Varying a minibinder against a CarD-like RNA polymerase-interacting domain

The surface this binder covers is a stretch of beta strands, with a short helix and loops alongside, where hydrophobic side chains lie among charged ones. It belongs to a CarD-like/TRCF RNAP-interacting domain-containing protein from the Terrabacteria group.

The target sequence: MAWSNETFLIGEKVKVEGEKGFGVITRIDVERGLVYVLFKRMREEAYPYPEAIEQHILKTDLHQK

The starting binder, a helical design of 88 residues: SSIEPLEALPLVRSVIRERYGGLSDRGLQDVALLFVDAMSRVGKHVLSVKDLREVKELLREIAKKKGFSKEFRRIVIDIADEVIRRVQ

All structures and changes in binding described here come from computation, and none has been checked by measurement. Each trial mutates the running best binder, initially the starting design, and mutations are carried forward only when they improve on it.

The first trial is p.Leu9Tyr, in helix 1, where leucine rests against the target's Val24. The variant is predicted to bind less strongly. No reliable bound arrangement emerges, perhaps because tyrosine's ring is too bulky for this spot.

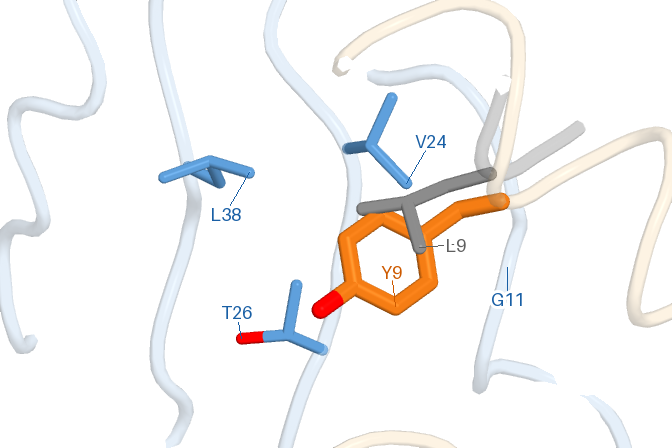
The site of p.Leu9Tyr, with the old side chain gray, the new one orange, and target Gly11, Val24, Thr26 and Leu38 blue. These views use one predicted model apiece and draw its polar contacts as dashes; some don't hold up in repeat predictions, and the text doesn't count them.

Next, p.Arg85Lys replaces a helix 4 arginine with no lasting target contact. With this mutation, the binder is expected to bind about equally well. Lysine keeps the charge and also stays off the target, though binder Asp25 loses touch with target Thr7.

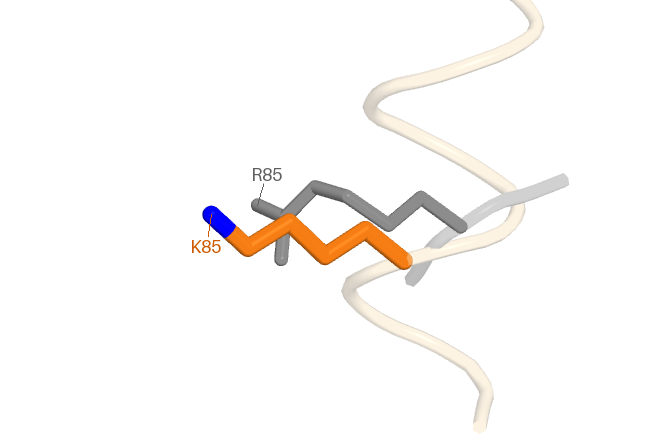
The site of p.Arg85Lys, with no target residue nearby.

In helix 1, p.Arg13His changes an arginine that hydrogen-bonds to the target's Phe8 backbone, lies against Gly11 and Glu12, and forms a salt bridge with that glutamate. The mutation should weaken predicted binding. The variant cannot be placed with confidence; histidine, shorter and mostly neutral, probably cannot reproduce those interactions.

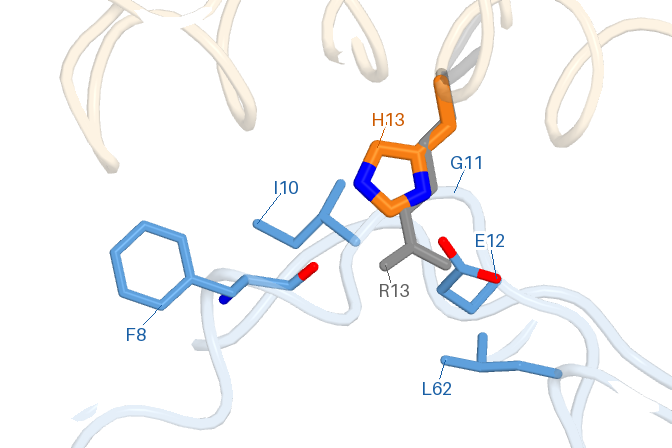
The p.Arg13His mutation beside target Phe8, Ile10, Gly11 and Glu12.

The p.Ser40Ala trial alters a helix 2 serine that grazes target Met42. In the predictions, it comes out roughly level with the running best. Alanine brushes the same methionine, suggesting that the hydroxyl contributes little.

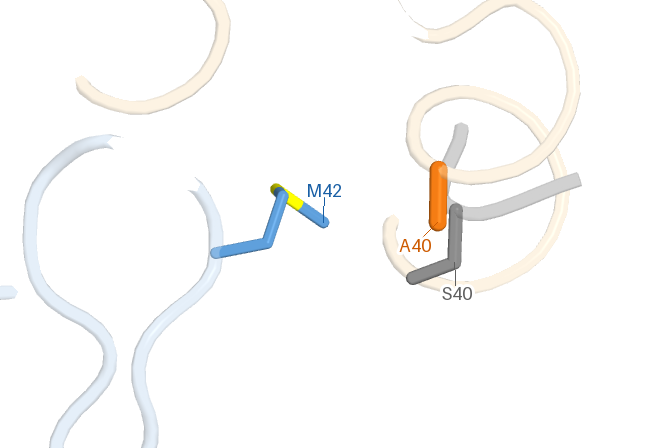
The p.Ser40Ala mutation beside target Met42.

In a binder loop, p.His45Asp replaces a histidine lying against target Arg41. Following this mutation, the binder is predicted to bind more strongly, and it becomes the running best. Aspartate only skims the arginine here, so the likely benefit is attraction between opposite charges.

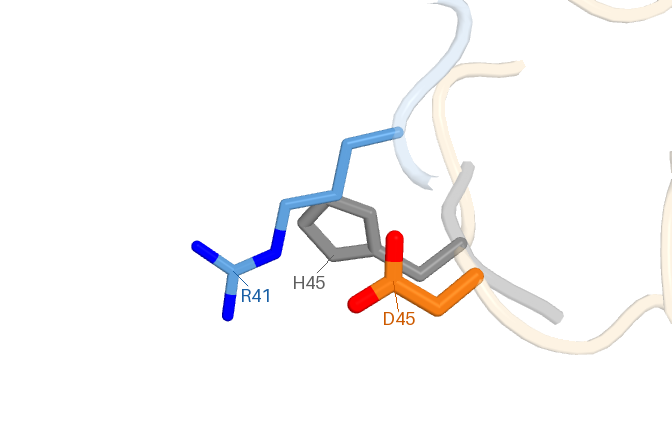
The p.His45Asp mutation beside target Arg41.

In helix 2, p.Gln29Leu removes a glutamine that touches target Arg27 and hydrogen-bonds to the Ile28 backbone. The variant is predicted to bind far less strongly. No dependable complex appears, plausibly because leucine's side chain cannot hydrogen-bond to the target strand.

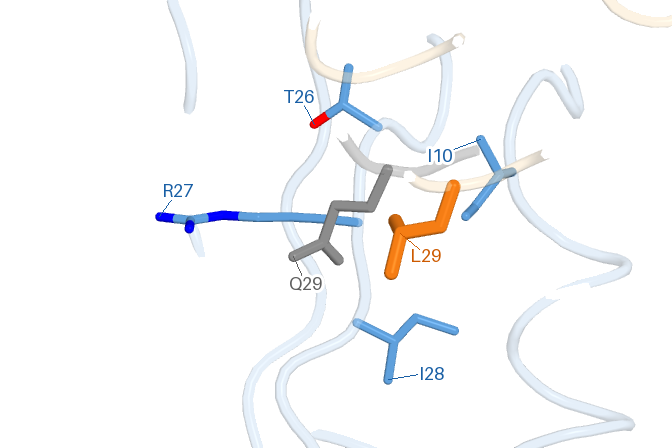
The p.Gln29Leu mutation with target Ile10, Thr26, Arg27 and Ile28.

The p.Ser14Glu trial changes a helix 1 serine without a persistent target partner. With it, the binder is expected to bind about as well as before. Glutamate finds no partner either, which may be why its charge matters little.

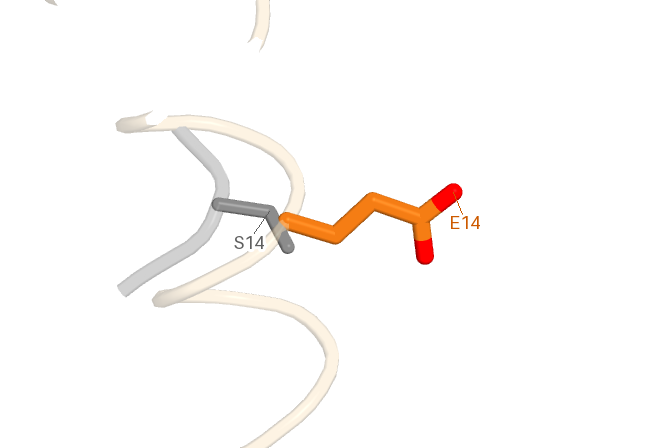
The site of p.Ser14Glu, with no target residue in range.

In helix 3, p.Lys65Arg swaps a lysine outside the interface. Adding it should make little difference to computed binding. Arginine preserves the positive charge and likewise stays clear of the target.

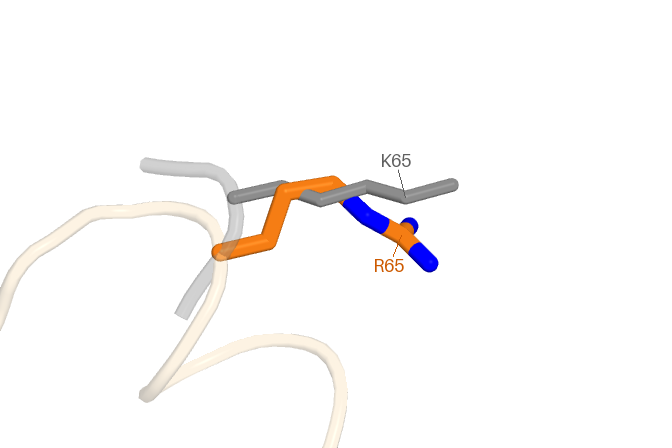
The site of p.Lys65Arg, with no target residue close enough to show.

The p.Ser40Tyr trial returns to the serine at the fringe of target Met42. It is predicted to come out behind the running best. Tyrosine settles against Met42, and binder Asp45 gains closer contact with target Arg41, so the contacts do not explain the loss.

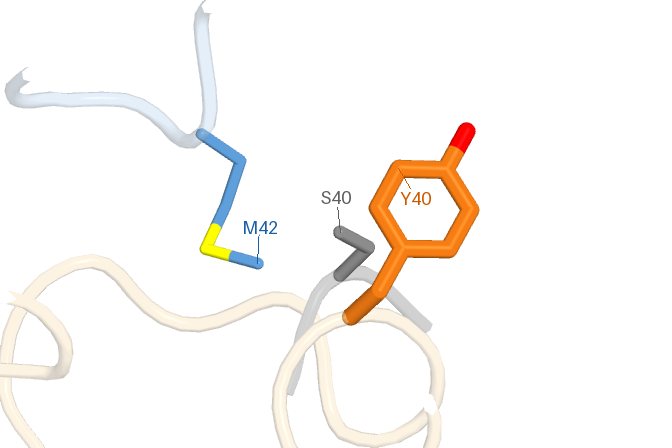
The p.Ser40Tyr mutation beside target Met42.

Also in helix 2, p.Val36Phe enlarges a valine in light contact with target Thr26, Leu38 and Met42. Following this mutation, modelled binding is much weaker. No convincing placement remains, suggesting too little room for an aromatic ring.

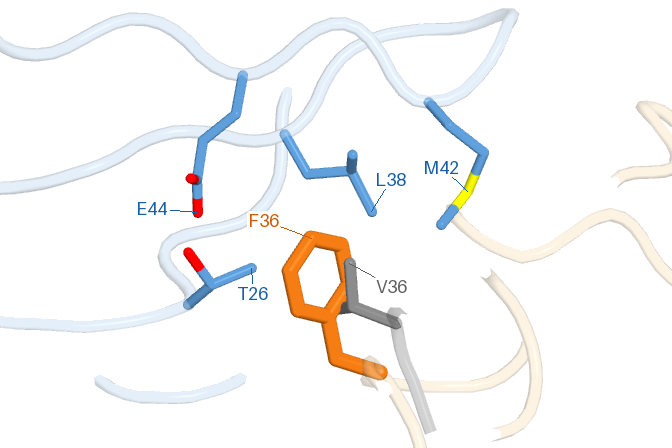
The p.Val36Phe mutation with target Thr26, Leu38, Met42 and Glu44.

The p.Leu28Val trial shortens a helix 2 leucine that rests on target Ile10. This variant is predicted to bind far more strongly, and the mutation joins p.His45Asp in the running best. Valine meets target Trp3 and Thr7. Binder Ile16 and the Leu23 backbone also engage Trp3, and binder Arg17 reaches target Phe8, although Gln29 loses its hydrogen bond to target Ile28. The smaller side chain may let the target's N-terminal segment nestle closer.

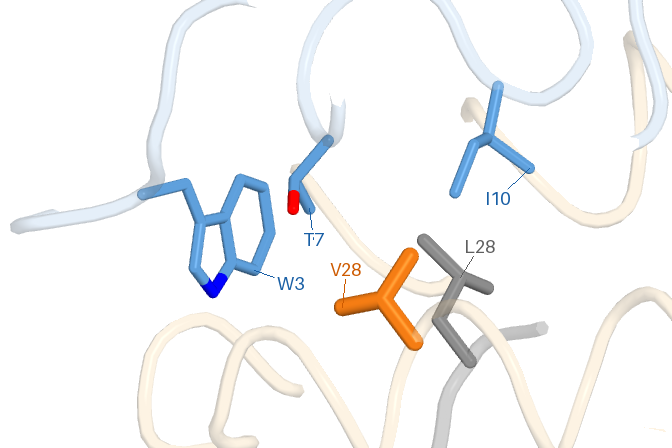
The p.Leu28Val mutation with target Trp3, Thr7 and Ile10.

Further along helix 2, p.Leu33Phe replaces a leucine that brushes target Thr26 and Arg27. With it, the binder is expected to bind worse. Phenylalanine holds no lasting contact, and binder Gln29 leaves target Arg27 and the Thr26 backbone to hydrogen-bond with Thr7. The ring may disturb the helix's fit along the strand.

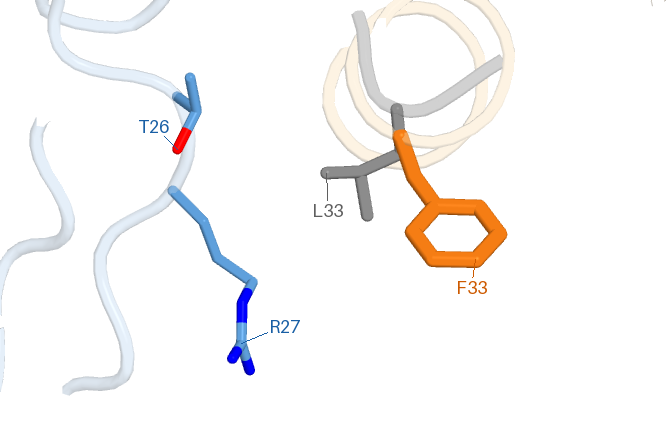
The p.Leu33Phe mutation beside target Thr26 and Arg27.

The p.Asp25Ala trial trims a helix 2 aspartate that touches target Trp3 and Thr7 and hydrogen-bonds to Thr7 and the Ser4 backbone. It should make predicted binding much weaker. Alanine still touches Trp3 and Thr7, but the hydrogen bonds disappear, and binder Leu23 and Val28 let go of Trp3. A methyl group probably offers too little in return.

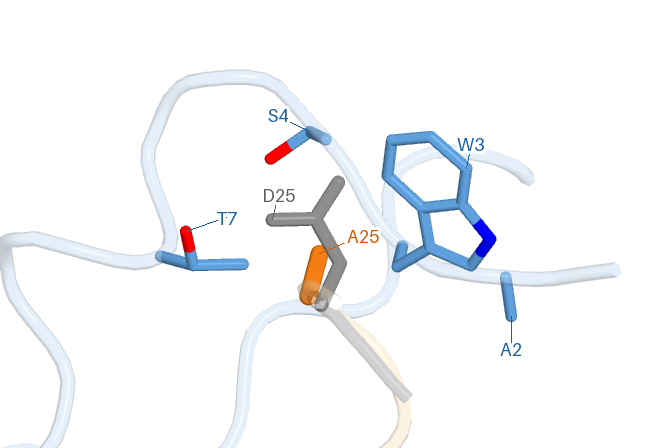
The p.Asp25Ala mutation with target Ala2, Trp3, Ser4 and Thr7.

Next comes p.Tyr20His + p.Asp25Phe + p.Ala32Ile. The loop tyrosine grazes target Trp3, the aspartate makes the contacts just described, and the helix 2 alanine lightly touches target Ile10 and Thr26. The combination is predicted to come out ahead of the running best, and all three mutations are kept. His20 has no regular target partner, Phe25 lies against target Glu6, Thr7 and Ile10, and Ile32 against target Ile10, Gly11 and Thr26. The binder's Gly21 backbone bonds to target Trp3, Gln29 switches from the target's Thr26 backbone back to Ile28, and Arg13 loses its salt bridge. Better hydrophobic coverage around Ile10 may explain the gain, but no single mutation can take the credit.

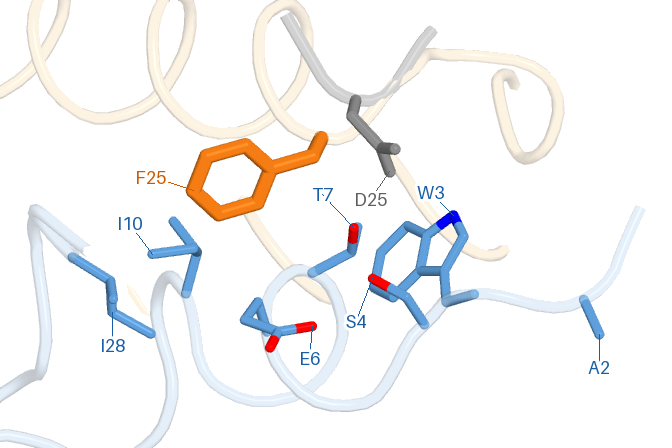
The p.Asp25Phe mutation with target residues including Trp3, Glu6, Thr7 and Ile10.

The p.Phe25His trial exchanges the ring now resting on target Glu6, Thr7 and Ile10. Following it, the binder is predicted to bind far more weakly. Its placement becomes uncertain. Histidine may supply neither phenylalanine's hydrophobic surface nor aspartate's hydrogen-bonding geometry.

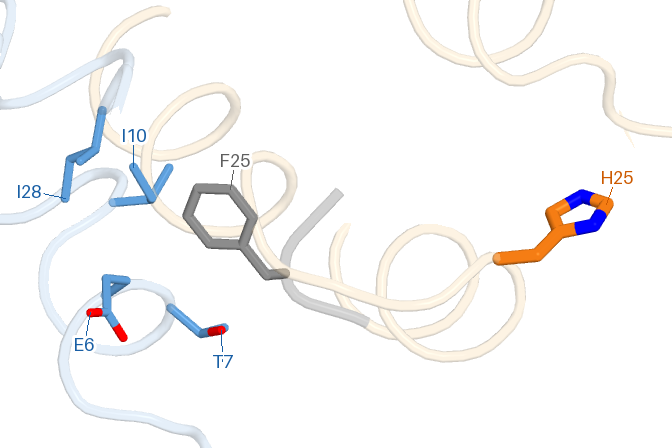
The p.Phe25His variant overlaid on the earlier design's pose, with target Glu6, Thr7, Ile10 and Ile28.

Next door, p.Arg26Glu reverses the charge of a residue with no stable target contact. The variant is expected to bind about as strongly. Glutamate also stays unengaged, which likely explains the tolerance, although binder Arg13 regains its salt bridge to target Glu12.

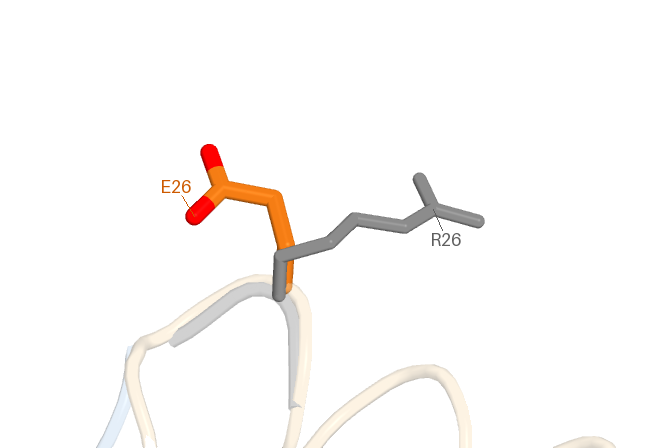
The site of p.Arg26Glu, with no target residue nearby.

In helix 1, p.Leu6Val shortens a leucine nestled among target Val24, Leu38, Phe39 and Lys40. With it, the binder is predicted to bind far worse. Valine loses those contacts and the binder shifts, separating its Arg13 from target Phe8 and Glu12, and its Ile16 from target Trp3. Leucine's reach seems to anchor the helix.

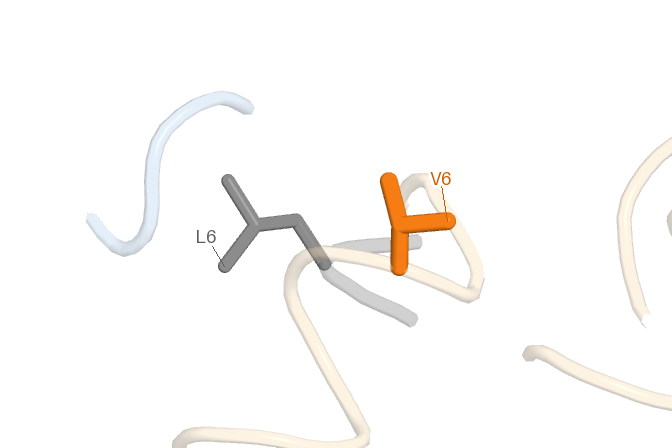
The site of p.Leu6Val, with the old binder overlaid on the new pose and no target residue in range.

The p.Ile16Val trial trims a helix 1 isoleucine lying against target Trp3. It should leave computed binding about the same. Valine still reaches the tryptophan, so the extra carbon appears dispensable.

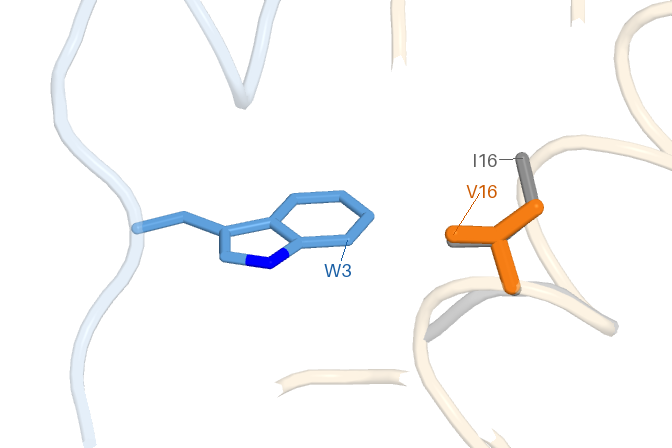
The p.Ile16Val mutation beside target Trp3.

The overall best design carries p.Tyr20His + p.Asp25Phe + p.Leu28Val + p.Ala32Ile + p.His45Asp. It has a confidently modelled interface, in which binder Asp45 forms a salt bridge with target Arg41, and is predicted to bind far better than the start.

Its sequence: SSIEPLEALPLVRSVIRERHGGLSFRGVQDVILLFVDAMSRVGKDVLSVKDLREVKELLREIAKKKGFSKEFRRIVIDIADEVIRRVQ

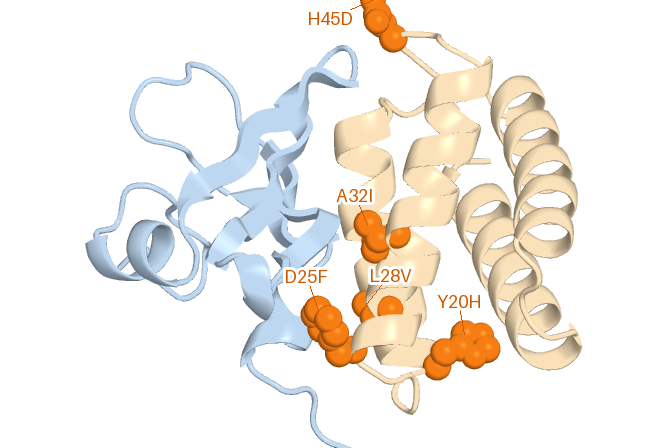
The whole final complex, with the target pale blue, the binder pale orange, and side chains that differ from the start as orange spheres.

Against this target, the predictions favor a binder whose first helix offers Leu6 to the patch around target Val24 and Leu38, with Leu9 alongside and Arg13 reaching the target backbone. On helix 2, they favor compact Val28 near target Trp3 and Thr7, and hydrogen-bonding Gln29 beside the strand. Position 25 appears to need either aspartate's hydrogen bonds or phenylalanine's hydrophobic face, the latter seen only with His20 and Ile32. A negative charge at position 45 suits target Arg41.

The predictions argue against larger aromatic residues at binder positions 9, 33, 36 and 40, valine at 6, histidine at 13, leucine at 29, and alanine or histidine at 25. The mutations tried outside the interface change little, while within it, the preferred side chain is one sized to its own patch of the target.